# Mutating a nanobody against tRNA (guanine-N(7)-)-methyltransferase

The target is a tRNA (guanine-N(7)-)-methyltransferase from Lachnospiraceae.

Target sequence: MRLRHIPGCEDFVAGSTSVVHSPEQYQGRWSQFFGNTHPIELEIGMGKGQFIRELSRRRPEVNFLGLERYETVLMKAIQRKEREEAELPEYLRRRNLYFLCEDARRLPELFSEGEISKLYLNFSDPWPKASHAPRRLTSPAFMKLYDIVLAAAGQVEFKTDNQALFAWSLEAIPEAGWELRYVTHDLHAEPEAADNVMTEYEEKFSAKGQKICKLIAVRKSRKAYNKEDHDGKAAF

Starting nanobody, numbered sequentially rather than by an antibody scheme: QVQLQESGGGLVQAGGSLRLSCAASGSTSSILLMGWYRQAPGKQREFVAISFGDFTFYAGSVKGRFTISRDNAKNTVYLQMNSLEPEDTAVYYCNVQSGAREYWGQGTQVTVSA

Backbone model:
């Protein structure tokens, strides 16, 4: 998606209490930020935040962080969140959703090992040239970063309408040491579509007949090192 | 296809230092991520250090003691391990991503005696 700069968006984001500023200070301490020990779930590239706002409403027992790199997009997400909150009495306003204005390559600086319970990738950039494959959010490089920050039972959920990106990801994710727990090439035709929370993009393009692909990845079980097997049988 | 050659492991006393090297050869033009993992007896493999573009990351247990560096002209990644402790004893594995594929070294033993 190409974005035009909106004047004042940097100041708007910098002044927002919906954004966690200097988030690296909370690495290993996110429970202190939220004031509870609820699981933390993260959306990377959240857009205007429809998906994560709806999740946070449905699941008050979970803390949510939405990561967006672009201040222009993040400003719109903030405005949507605050507009929705203004329609509620103060005692119904939630404190389980905040935003990060950050590059996803920083994840291990923002979170300690195992601090994220689930990660969502919704309609990420496909980077169609083969030389740009490492930039894809399902690339082995990014999957390594997710492996660092995800809890042992944590999952990566990936949705896209891009068939080539999805096919590529189905090969790349297992190569990176992950297991595909769920795969569909037409999410809205599946029984679990009843529980699917849609992004704004997803609503628009599924209404036009685009098929939405989804997968869920978990880490493969790894064998514990056995000293007697070291030379010939170390597993990865 | 990428081949990895690791070196630099061995036996060292607590408080000592070692430097691991991992040279990548073959189809290396697309290497972006290089790093180190380790696996101690009876434990799962764990991340040690990663170099990814301009970013470097360290496991909490090694931060401040270990330094990852790269020589891109030689497609070689190094792990300088200082102030070694017995808990650092493990097989250390080089890890490289080239394009869409991931590669692992055969591992080198590091043993830290008390």

All the structures and binding outcomes here come from computation, and none has been measured.

## CDR3 beside target Lys144 and Glu175

With Glu102 to Phe, the binder is predicted to hold the target more loosely than the starting design, our first reference. Glu102 in CDR3 lies against target Lys144 and forms a salt bridge with it. The mutant cannot be placed reliably, but a phenyl ring has no charge to offer the lysine, so losing that pairing is a plausible cause.

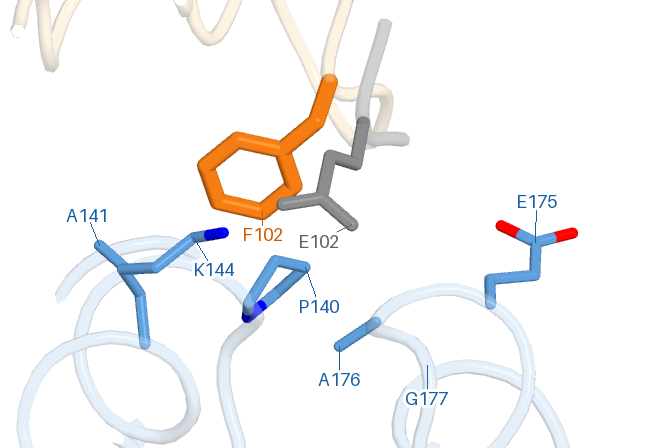
Glu102 to Phe near target Lys144 and Glu175, with the old side chain gray, the new one orange and target residues blue. These views use one predicted model apiece and draw its polar contacts as dashes; the text follows the consensus of the predictions, so the two can differ.

For Arg101 to Lys, predicted binding stays about level with the reference. Arg101 makes a salt bridge with target Glu175, whereas the lysine only grazes it, and binder Glu102 also loses its packing against target Lys144. The bridge to Glu175 seems dispensable, at least while the positive charge remains. The reference is unchanged.

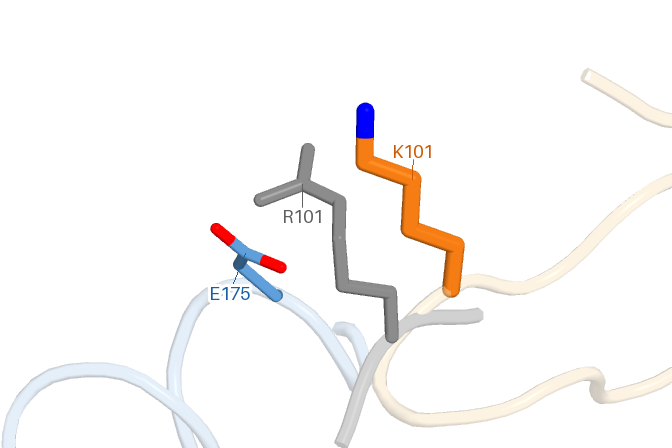
Arg101 to Lys, shown with target Glu175.

The Glu102 to Asp mutant's predicted affinity increases, making it the new reference. Aspartate keeps the salt bridge to target Lys144 and adds packing and a backbone hydrogen bond with target Glu175. Holding the same charge on a shorter side chain may let the loop settle closer.

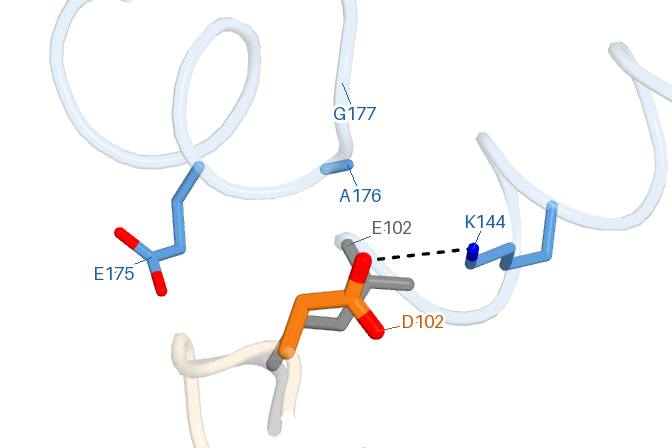
Glu102 to Asp, shown with target Lys144, Glu175 and Ala176.

## CDR2 and the neighboring loops

Phe57 to Tyr is predicted to be highly detrimental relative to the reference. Phe57 in CDR2 rests against target Pro108, Glu109 and Leu145, and the mutant has no dependable binding geometry. Tyrosine adds only a hydroxyl, which suggests that this largely nonpolar patch has little tolerance for extra length or polarity.

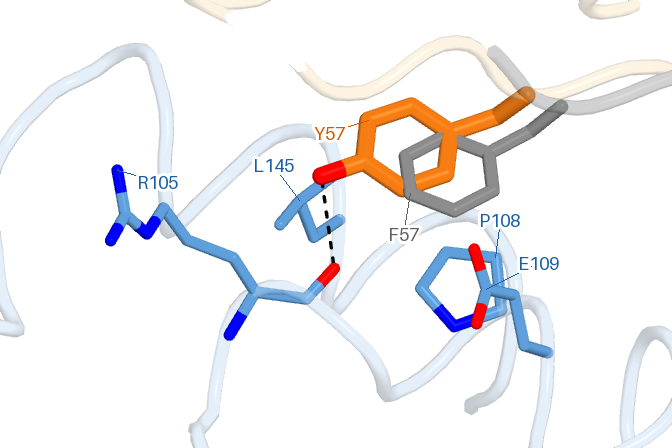
Phe57 to Tyr beside target Pro108, Glu109 and Leu145.

If Leu32 to Phe and Arg101 to Tyr are introduced together, binding is expected to weaken sharply. In the reference, Leu32 in CDR1 just brushes target Pro134 and Ala141, while Arg101 pairs with target Glu175. The mutant's placement is uncertain. Added bulk or lost charge could be responsible, and the two mutations cannot be separated.

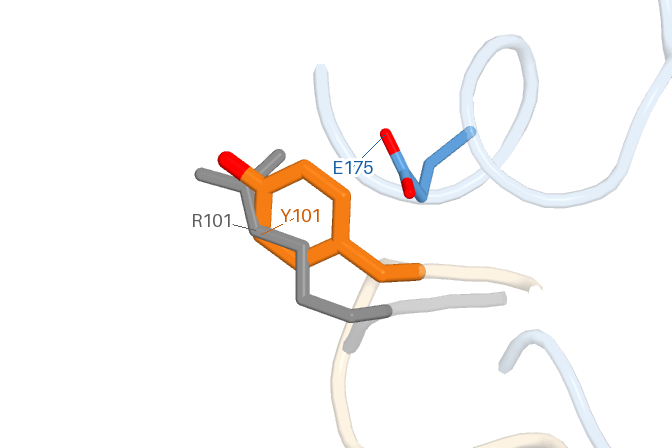
Arg101 to Tyr near target Glu175, with the mutant laid onto the earlier design's pose.

Where Arg101 to Asn and Asp102 to Trp are made, predicted affinity falls steeply. The pair removes both charged side chains that bridge to target Glu175 and Lys144, and no trustworthy pose emerges. Lost charge pairing is a reasonable guess, though the large indole could also be hard to fit.

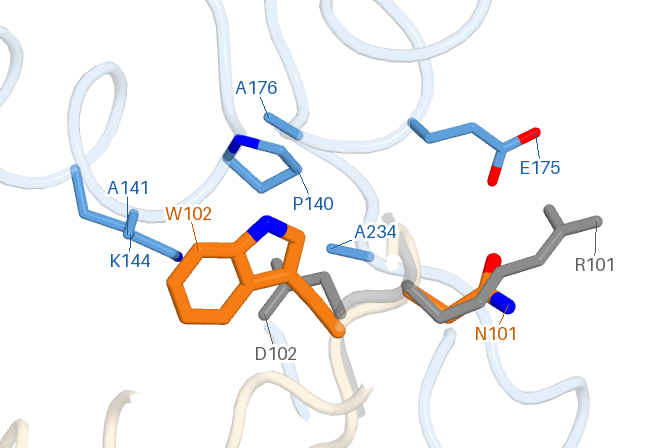
Arg101 to Asn and Asp102 to Trp near target Lys144 and Glu175.

With Ala59 to Ile, the binder is predicted to bind far more loosely. Ala59 in CDR2 makes only glancing contact with target Glu113, and the mutant's contacts are unresolved. So slight a contact does not explain the loss, although a branched, greasy side chain may fit poorly beside a carboxylate.

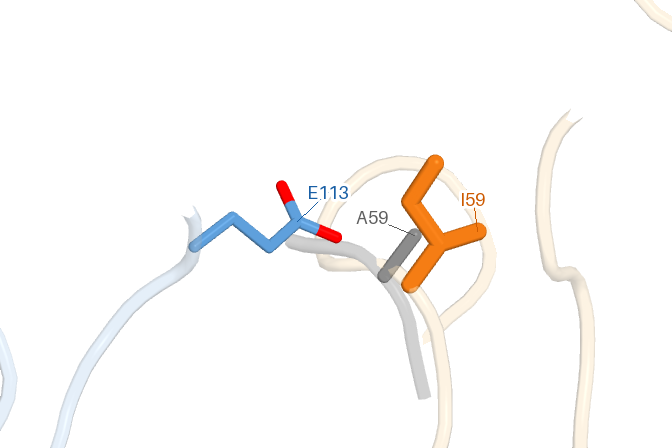
Ala59 to Ile, shown with target Glu113.

For Phe55 to Met plus Phe57 to Arg, modelled binding deteriorates greatly. Binder Phe55 lies along target Arg105 and Arg106, while Phe57 covers the patch around target Pro108 and Leu145. The mutant gives no reliable pose. It may suffer from losing both rings, or from bringing positive charge near the target's arginines.

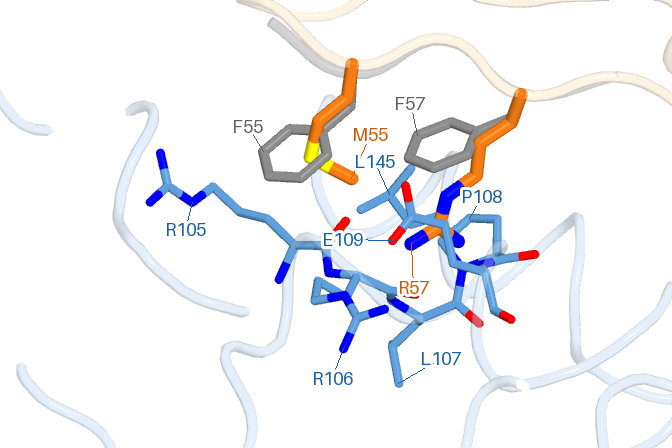
Phe55 to Met and Phe57 to Arg, laid onto the earlier design's pose, near target Arg105, Arg106, Pro108 and Leu145.

The Phe55 to Gln mutant's computed affinity decreases. Glutamine hydrogen-bonds to target Arg105, replacing the ring's packing against both arginines. Elsewhere, binder Tyr37 gains contact with target Lys144, and binder Phe47 with target Pro108 and Glu113. However, binder Phe57 leaves target Leu145, binder Gly60 loses a backbone hydrogen bond to target Glu113, and binder Arg101 loses its salt bridge. The flat ring may help seat the whole interface.

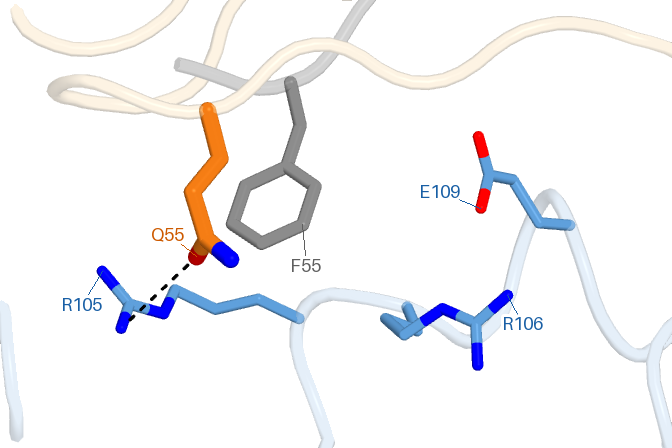
Phe55 to Gln beside target Arg105, Arg106 and Glu109.

Phe57 to Leu with Asp102 to Glu is predicted to be detrimental to binding. Leucine offers less surface than the ring to target Pro108 and Leu145, and glutamate undoes the earlier gain beside target Lys144. With the pose in doubt and the reversion already unfavorable, leucine's own effect is unknown.

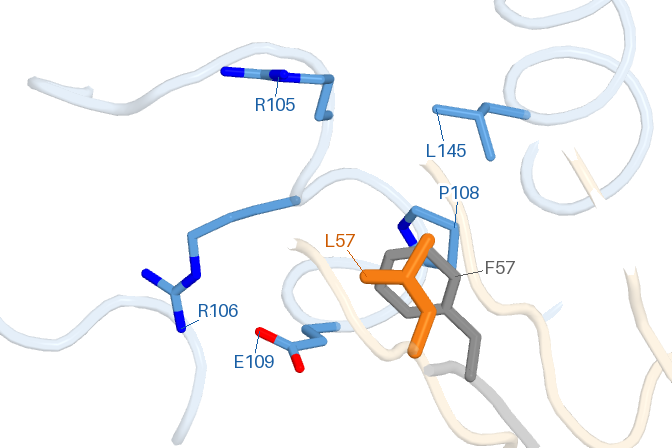
Phe57 to Leu beside target Pro108, Glu109 and Leu145.

## CDR3 and CDR1 along the target's helices

If Arg101 to Asp and Asp102 to Glu are introduced, binding is expected to weaken greatly. The mutant cannot be positioned with confidence, but an acid now replaces the arginine that pairs with target Glu175. Repulsion there could add to the cost of lengthening the side chain facing target Lys144.

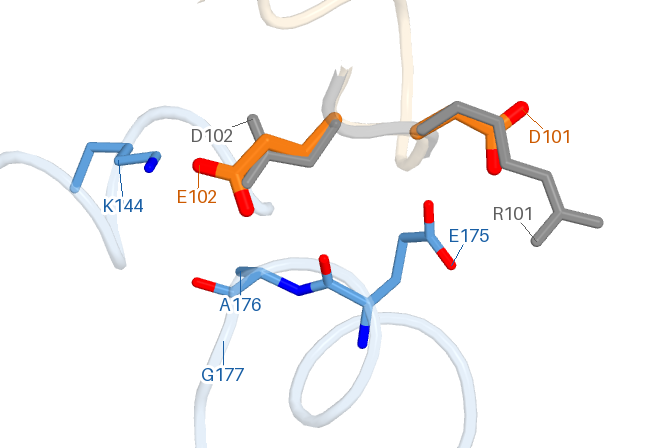
Arg101 to Asp and Asp102 to Glu, laid onto the earlier design's pose, near target Lys144 and Glu175.

Where Asp102 to Ser is made, predicted affinity drops a long way. Serine is small and polar but cannot reproduce the salt bridge to target Lys144, and no convincing pose appears. Taken with the other substitutions here, this suggests that a short side chain is not enough without the negative charge.

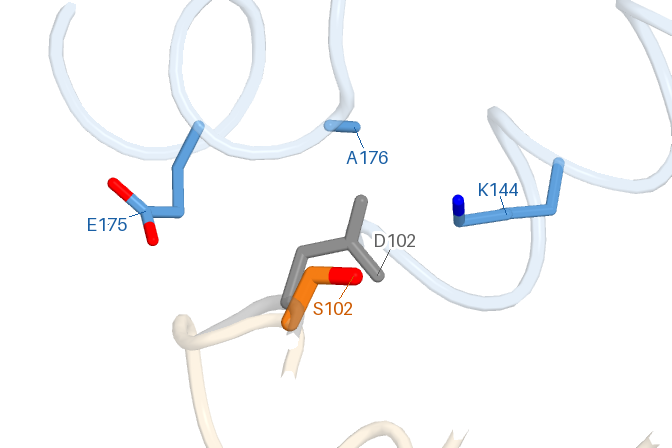
Asp102 to Ser, shown with target Lys144, Glu175 and Ala176.

With Leu32 to Glu, the binder is predicted to hold the target more tightly, and this mutant, which keeps Asp102, becomes the reference. Leucine only skims target Pro134 and Ala141, whereas glutamate settles against Pro134. Binder Gln97 meanwhile loses a hydrogen bond to the backbone of target Ala141. Glutamate may suit this spot by laying its methylenes on the proline while its charge stays in water.

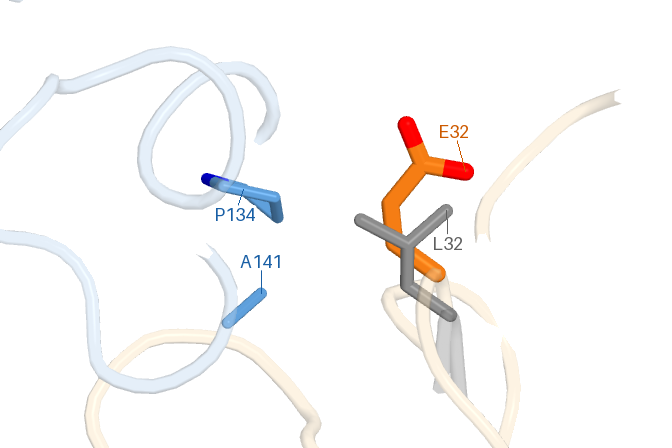
Leu32 to Glu beside target Pro134 and Ala141.

For Gln97 to Val together with Arg101 to Lys, predicted binding improves greatly, and both mutations join the reference. Gln97 in CDR3 contacts target Pro140, Ala141 and Lys144, and valine keeps the latter two. Arg101 by now only brushes target Pro140 and Glu175, and lysine keeps just the light touch on Pro140. A backbone hydrogen bond between binder Lys43 and target Tyr225 is lost.

These contacts do not explain the gain. A compact nonpolar valine may suit the target's alanine and the hydrocarbon stem of Lys144. Arg101 to Lys alone is about neutral in the starting design, but the background has changed, so the credit belongs to the pair.

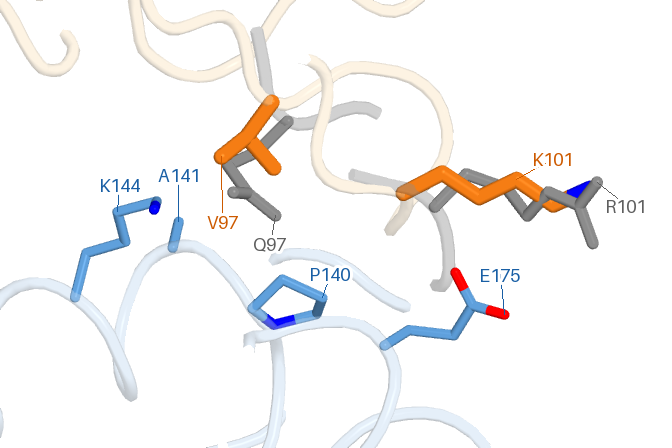
Gln97 to Val and Arg101 to Lys near target Pro140, Ala141, Lys144 and Glu175.

## CDR2 at target Pro108 and Leu145

The Phe57 to Trp mutant's predicted affinity decreases sharply, so the reference stands. Tryptophan still meets target Pro108 and Glu109, but it gains Arg106 and gives up Leu145. The larger ring apparently cannot sit where phenylalanine does, which agrees with the tyrosine result in pointing to a closely fitted site.

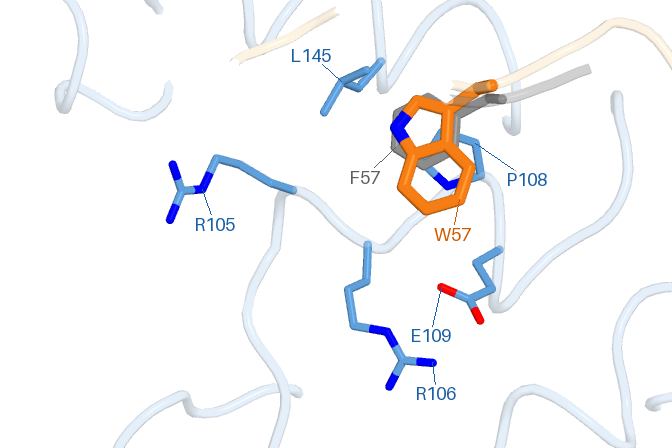
Phe57 to Trp beside target Arg106, Pro108, Glu109 and Leu145.

## The interface as a whole

The best design overall carries Leu32 to Glu, Gln97 to Val, Arg101 to Lys and Glu102 to Asp. It is predicted to bind far better than the start, with a confidently modelled interface.

Final sequence: QVQLQESGGGLVQAGGSLRLSCAASGSTSSIELMGWYRQAPGKQREFVAISFGDFTFYAGSVKGRFTISRDNAKNTVYLQMNSLEPEDTAVYYCNVVSGAKDYWGQGTQVTVSA

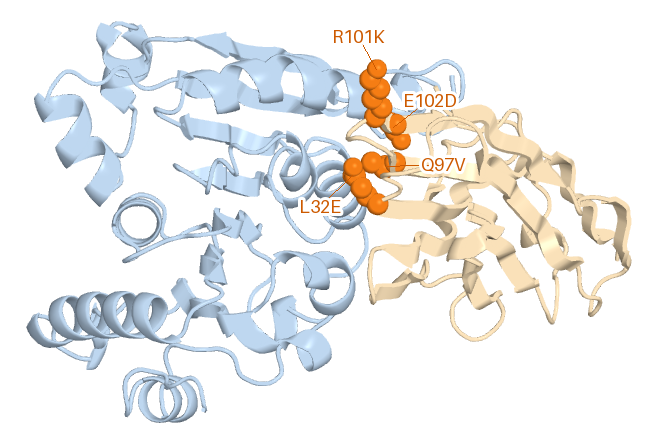
The whole final complex, with the target pale blue, the binder pale orange and side chains that differ from the start as orange spheres.

The predictions favor a short acid at binder position 102, paired with target Lys144. Around it, binder Leu33 and Val97 lie against target Ala141 and Lys144, and binder Asn95 hydrogen-bonds to that lysine. Val97 is favored in combination with Lys101, and glutamate at binder position 32 is preferred over leucine beside target Pro134.

In CDR2, they favor phenylalanine at position 55, against target Arg105 and Arg106, and at 57, against target Pro108, Glu109 and Leu145. Binder Phe47, Phe52 and Ala100 supply further packing, though, like Leu33 and Asn95, they are untested by mutation.

On these predictions, avoid removing the charge at binder position 102, enlarging the ring at 57, trading the ring at 55 for glutamine, or putting isoleucine at 59. Keeping 101 positive is the cautious choice, although the evidence against other side chains there comes only from double mutants.